Side chain by side chain: a nanobody for a LysR regulator

The target is a LysR family transcriptional regulator from Streptomyces hygroscopicus.

Target sequence, possibly a single domain: MDPRLPRCFLAVTEELHIGRAATRLHMRQPPLSRAIRKLEADLGAPLFDRTAAGVTLTPAGALGRDRGRSELLEATPFS

Starting nanobody, numbered sequentially along the chain: QVQLVESGGGLVQPGRSLRLSCAASGYSGSIIYGAWYRQAPGKQRELVASIFGDFLTRYADSVKGRFTISRDNGKNTVYLQMNSLKPEDTAVYYCNVYFSDYWGQGTQVTVSS

Predicted complex (target, then binder):
Amino acid sequence: MDPRLPRCFLAVTEELHIGRAATRLHMRQPPLSRAIRKLEADLGAPLFDRTAAGVTLTPAGALGRDRGRSELLEATPFS
Amino acid sequence: QVQLVESGGGLVQPGRSLRLSCAASGYSGSIIYGAWYRQAPGKQRELVASIFGDFLTRYADSVKGRFTISRDNGKNTVYLQMNSLKPEDTAVYYCNVYFSDYWGQGTQVTVSS
């Protein structure tokens, strides 16, 4: 079974909406939001900006999306 | 089935160094998140260091300047370099690369004269 947190993070980067990401993951929205907040707290930096209009990526979040997306699609090796 | 194996612990004198390794197996992708936690007897498990990608790191105040977390993208391995070890660093060290409640057995670090 795939690791839980990377899938939560990537779903939010793709949907840019917590509710849609939760639906895609077959999760309720509050647990998904808590998982993302806990990740950001452990890292000491935000990965997303949340507003009433929706969700956007911070620069750190965008870098994490690009690396995570590449790895999940069996990205080209660096060498 | 994903498995995590911590290694590199031991008994060392104060001021010495150790390098811990956390190898993930059963997963072919690269690790984007890694963290080291430690638990001393009678205490709660605490975050020691975390890394996201190759651009965000965080350290507990008690280890800043002495410990360094790193990743090896090609080997699905996370490391903790521990320099200038002190008796208060004595603990079982655990890695977590999936931010889950899944924990391995850990690796014991004992710093004593």

Every structure and outcome here is a computed prediction, and none has been measured.

Under F52Q in CDR2 and Y98D in CDR3, the binder's predicted affinity moves downward. Two aromatic rings give way to polar groups, which may remove useful packing surface. Neither the start nor the mutant can be placed reliably on the target, so no contacts confirm that idea.

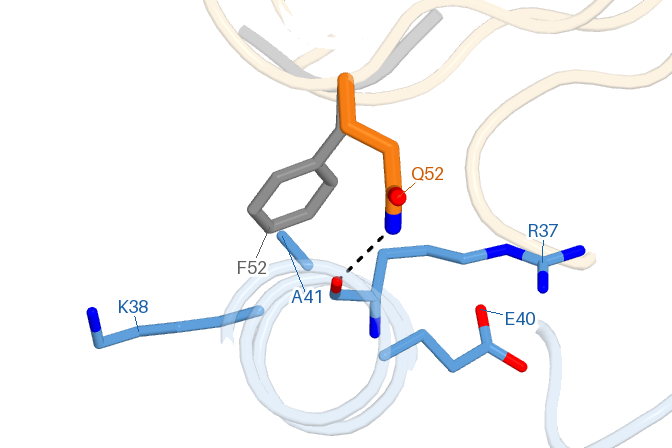
F52Q near target Arg37, Lys38, Glu40 and Ala41, with the old binder overlaid on the new pose, the old side chain gray, the new one orange and target residues blue. Each close-up shows one of several predicted models, with close polar atoms joined by dashes; some don't hold up in repeat predictions, and the text doesn't count them.

Introduce I32D in CDR1 and S50R in CDR2, and what you get is a decline in predicted binding. Both substitutions add charges, which are costly to bury without a partner, but the binding geometry remains too uncertain to assign a cause.

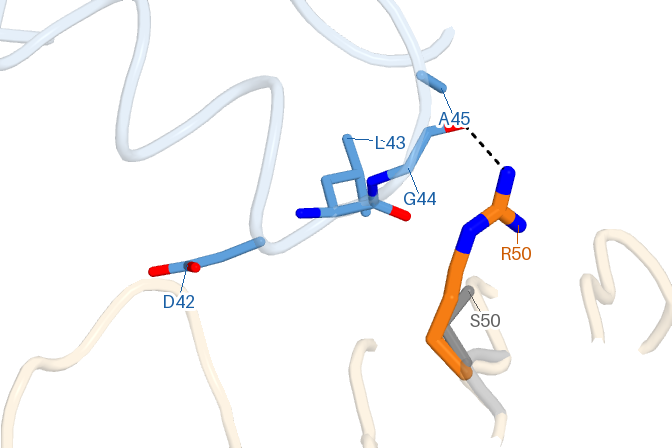
S50R near target Asp42, Leu43, Gly44 and Ala45, with the old binder overlaid on the new pose.

As far as modelled binding goes, pairing Y27L with Y33Q is detrimental. CDR1 gives up two tyrosines, each able to pack and hydrogen bond, though again there are no dependable contacts to inspect.

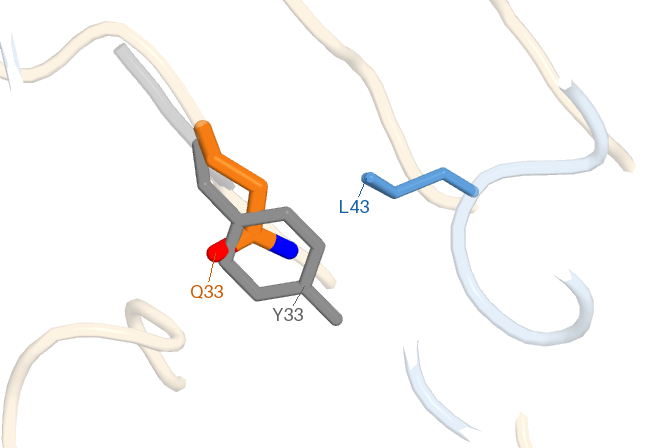
Y33Q near target Leu43, with the old binder overlaid on the new pose.

Predicted binding, given R58L in CDR2 and Y98M in CDR3, drops. Nonpolar chains replace a charge and a ring, and the binder still finds no well-defined position that could explain the result.

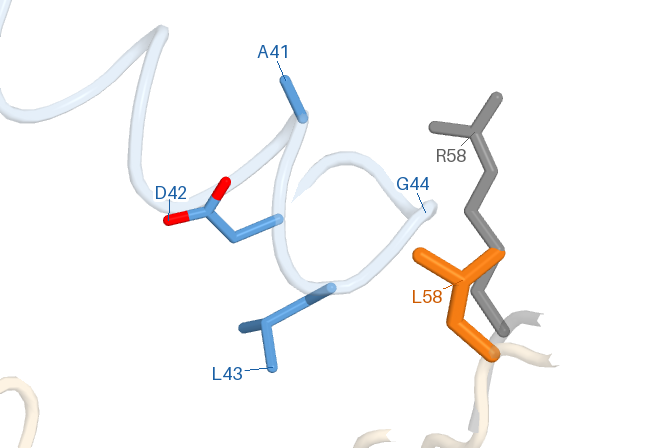
R58L with target Ala41, Asp42, Leu43 and Gly44.

R58Y and F99E on the binder: predicted binding is down against the start, still the best design so far. CDR2 gains a ring while CDR3 trades one for an acid. With the placement unresolved, either could be responsible.

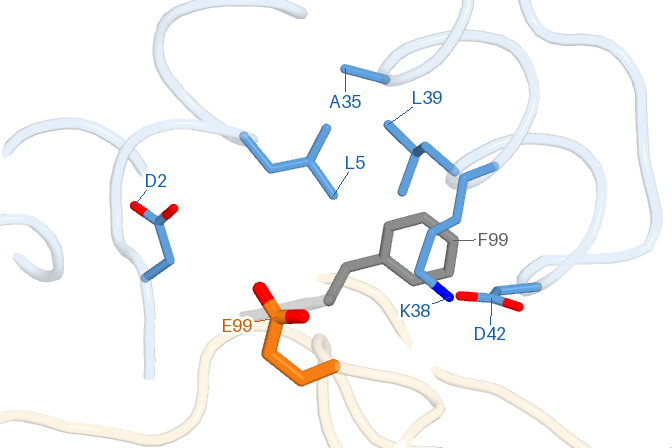
F99E with target Leu5, Ala35, Lys38, Leu39 and Asp42.

Should the binder carry I32F in CDR1, its affinity is predicted to rise. The nanobody now takes up a well-defined position, with Phe32 against target Arg67, Gly68 and Glu71. Glycine leaves an open patch on a helix, and a flat ring plausibly covers it better than branched isoleucine does. This lone substitution earns the credit and is carried forward.

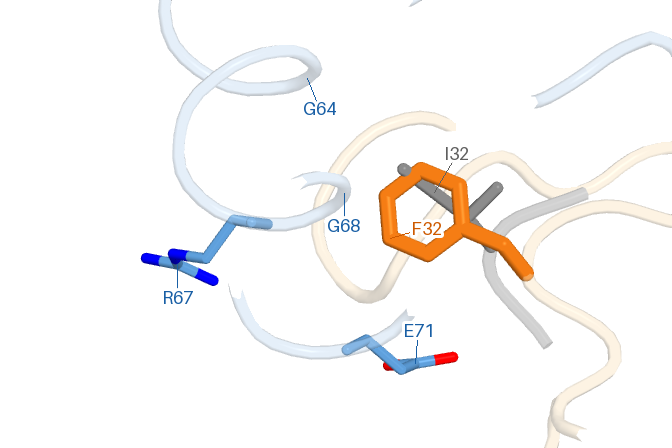
I32F with target Gly64, Arg67, Gly68 and Glu71.

Under F52E and Y98H, predicted affinity moves sharply downward from the I32F design. Binder Phe52 had nestled among target Phe9, Leu39, Leu43, Leu47 and Gly64, while Tyr98 lay against target Leu5, Lys38 and Asp42, hydrogen bonding to the last. The mutant has no reliable placement. Glutamate in that oily cluster is a likely culprit, although the histidine may contribute.

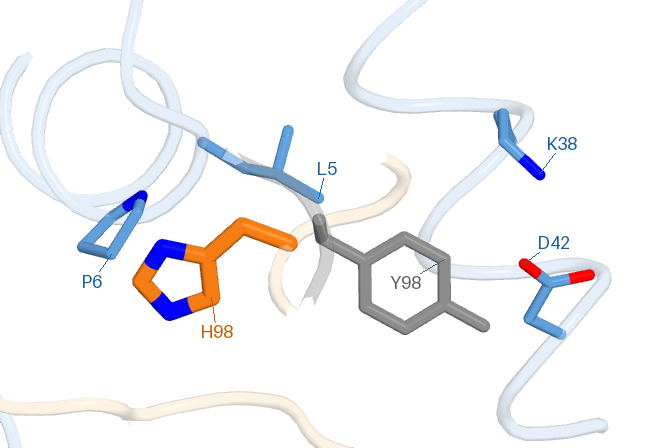
Y98H near target Leu5, Pro6, Lys38 and Asp42, with the mutant overlaid on the earlier pose.

Introduce D54N in CDR2 along with Y98K, and you get a steep decline in predicted binding. Neutral asparagine cannot reproduce the salt bridge from binder Asp54 to target Arg67, and lysine would bring a positive charge to where Tyr98 met target Leu5 and Lys38. Either might explain why the binder's position becomes uncertain again.

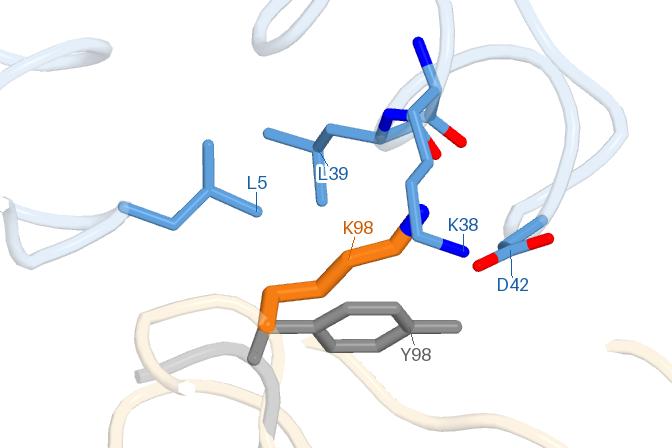
Y98K near target Leu5, Lys38, Leu39 and Asp42, with the mutant overlaid on the earlier pose.

For computed binding, I51D in CDR2 together with Y98L is detrimental. Binder position 51 only grazes target Leu43, before and after. Leu98 meets target Pro3 but gives up the tyrosine's packing and hydrogen bond, and binder Asp54 loses its salt bridge. Those losses probably outweigh the new contact.

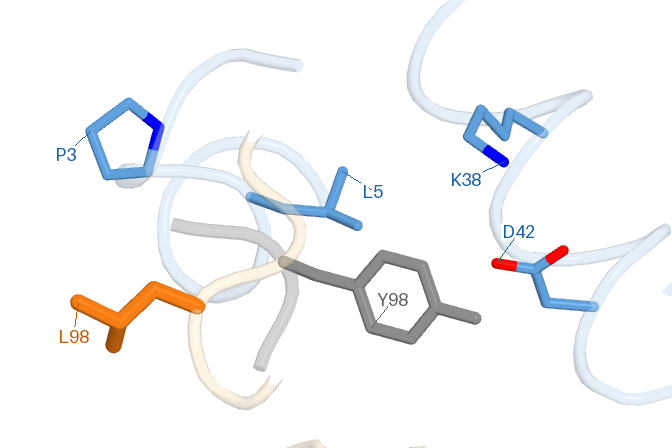
Y98L with target Pro3, Leu5, Lys38 and Asp42.

Predicted binding, given G53F in CDR2 and F99M in CDR3, rises. Binder Gly53 had no lasting contact, whereas Phe53 covers target Gly64, Arg67, Gly68 and Glu71. Met99 rests against target Leu5, Lys38 and Leu39, where the old ring only skimmed the target's N-terminal end. Binder Phe32 meanwhile leaves target Arg67 and Gly68 for Leu5, Pro6 and Leu39. Broader nonpolar coverage may explain the gain, and both substitutions are kept.

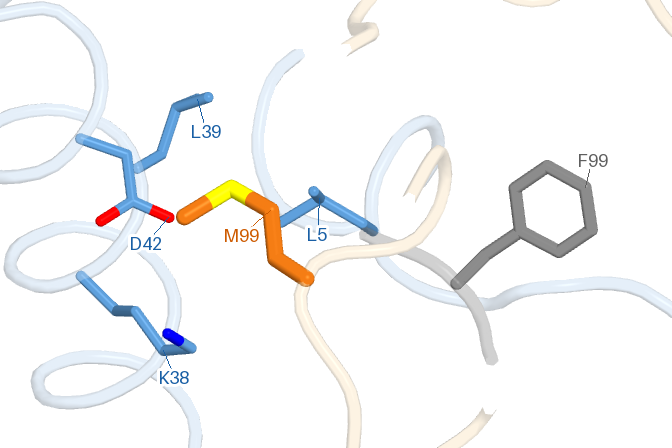
F99M near target Leu5, Lys38, Leu39 and Asp42, with the old binder overlaid on the new pose.

F32W and F53V on the binder: predicted binding is down against the best design so far. Trp32 reaches target Phe9, Leu10 and Gly68 while leaving Leu5 and Leu39. Val53 retains only target Arg67, and binder Phe52 slips off target Gly64. Valine seems too small to span the helix face, though the tryptophan's own effect cannot be separated out.

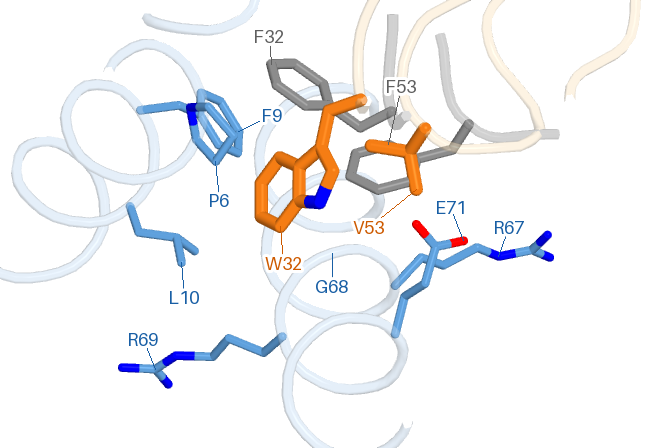
F32W and F53V with target Pro6, Phe9, Leu10, Arg67, Gly68 and Glu71.

Should the binder carry Y33F and F53V, its affinity is expected to fall. Binder Tyr33 had touched target Leu39, Asp42 and Leu43 and hydrogen bonded to Asp42. Lacking the hydroxyl, Phe33 loses that bond and lies against target Leu5, Pro6, Phe9 and Leu39. Val53 again reaches only target Arg67, so both substitutions may carry a cost.

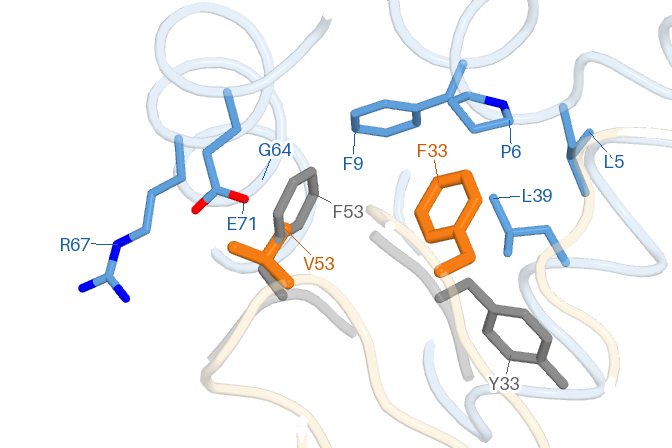
Y33F and F53V with target Leu5, Pro6, Phe9, Leu39, Gly64, Arg67 and Glu71.

Under R58K and Y98D, predicted affinity moves strongly upward. Lys58 does what the arginine did, hydrogen bonding to the backbone of target Ala41 and lying along Leu43 and Gly44. Asp98 contacts target Leu5 and Pro6, where the tyrosine had by now touched only Pro3. Binder Phe32 shifts from target Leu5 and Leu39 to Phe9, Leu10 and Gly68.

A smaller residue at 98 may let the loops settle better, but the contacts do not fully explain so large a gain. Y98D also appeared in a losing pair with F52Q, so its context may matter. Both substitutions are carried forward.

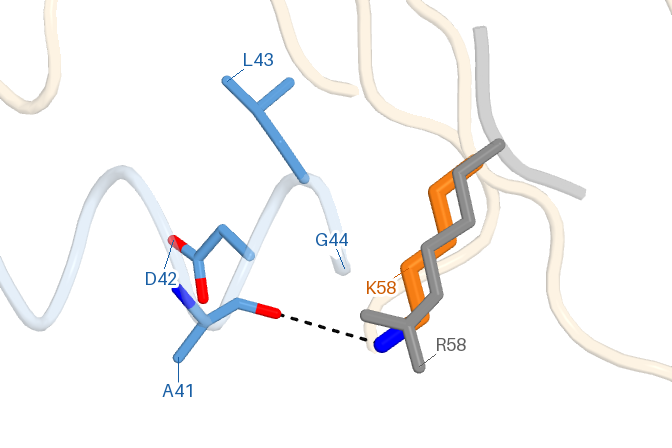
R58K with target Ala41, Asp42, Leu43 and Gly44.

Introduce K58T and D98I, and the result is a large decline in modelled binding. Thr58 keeps target Leu43 but loses Gly44 and the bond to Ala41, presumably for lack of reach. Ile98 merely brushes target Arg4, Leu5 and Pro6, so a greasier side chain need not pack better. A new hydrogen bond from binder framework Tyr37 to target Asp42 apparently cannot compensate.

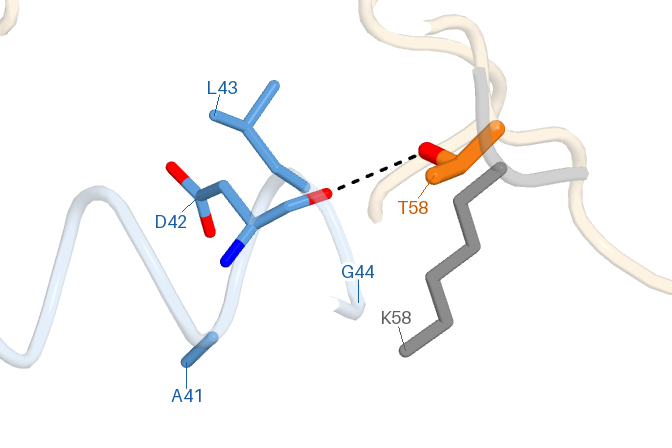
K58T with target Ala41, Asp42, Leu43 and Gly44.

As far as predicted binding goes, F53L with D98V is highly detrimental. Leu53 still covers target Gly64 and Gly68 but misses Arg67 and Glu71, and Val98 makes no persistent contact. Binder Asp54 also loses its salt bridge and ends up near target Glu71, where the two negative charges probably repel.

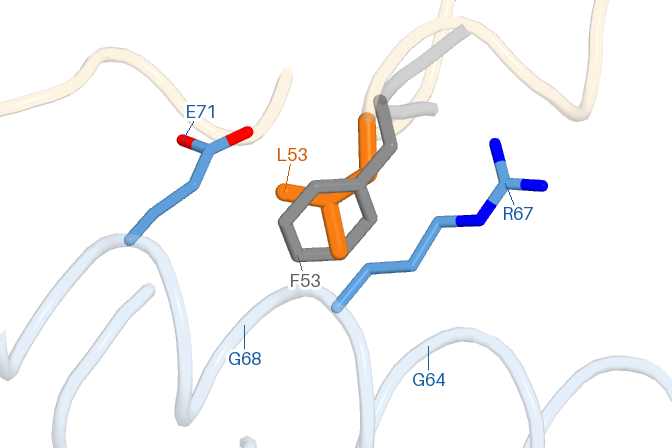
F53L with target Gly64, Arg67, Gly68 and Glu71.

Computed binding, given Y27G and F32Y in CDR1, drops steeply. Glycine removes the packing and hydrogen bond between binder Tyr27 and target Arg4. Tyr32 keeps target Pro6 but loses Phe9, Leu10 and Gly68, and binder Ser30 loses a hydrogen bond to target Glu71. The added hydroxyl may suit this nonpolar patch poorly, and glycine may loosen the loop.

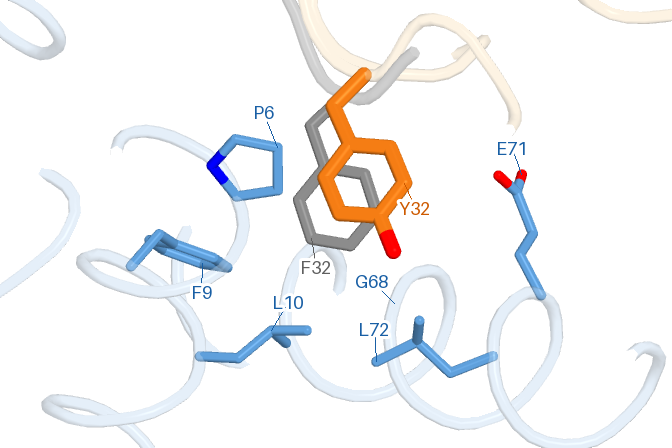
F32Y with target Pro6, Phe9, Leu10, Gly68, Glu71 and Leu72.

G29Y in CDR1 and M99Q in CDR3: predicted binding is up against the best design so far. Binder Gly29 hardly reached target Ala75, whereas Tyr29 lies against target Pro6, Arg7 and Leu72 and hydrogen bonds to Arg7. Gln99 keeps target Leu5 and trades Lys38 and Leu39 for a hydrogen bond to the backbone of Ala35. Binder Val2 also picks up target Pro3. Each new side chain combines packing with a polar bond, so either could help, and both are kept.

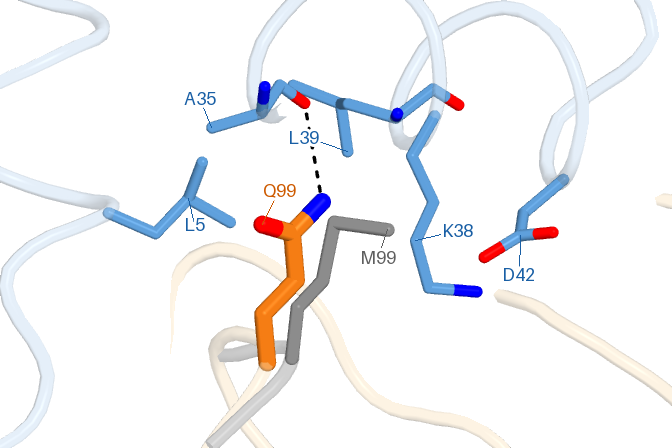
M99Q with target Leu5, Ala35, Lys38, Leu39 and Asp42.

That mutant is the best design overall. It differs from the start by G29Y, I32F, G53F, R58K, Y98D and F99Q, and is predicted to bind far better, through a confidently modelled interface.

Final sequence: QVQLVESGGGLVQPGRSLRLSCAASGYSYSIFYGAWYRQAPGKQRELVASIFFDFLTKYADSVKGRFTISRDNGKNTVYLQMNSLKPEDTAVYYCNVDQSDYWGQGTQVTVSS

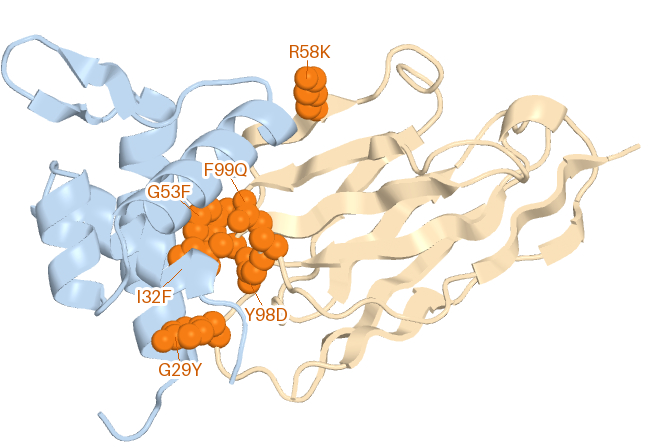
The final complex, with the target pale blue, the binder pale orange and side chains that differ from the start as orange spheres.

For this target, the predictions favor an aromatic core laid across its helices. Binder Phe32 covers target Pro6, Phe9 and Leu10, Phe52 sits among target Phe9, Leu39, Leu43 and Leu47, and Phe53 spans the open surface at target Gly64 and Gly68. Only I32F was tested alone, so support for the rest comes from paired substitutions and contacts.

Around that core, they favor polar groups with partners: binder Tyr29 with target Arg7, Tyr33 with target Asp42, Asp54 with target Arg67, and Gln99 with the backbone of target Ala35. They also favor a long lysine at binder position 58, beside target Leu43 and Gly44, together with a compact aspartate at 98, beside target Pro3, Leu5 and Pro6.

The same predictions argue against polar replacements for binder Phe52, smaller aliphatic chains at 53, tyrosine or tryptophan at 32, and isoleucine or valine at 98. They also discourage stripping the binder of the Tyr27 ring, the Tyr33 hydroxyl or the Asp54 charge.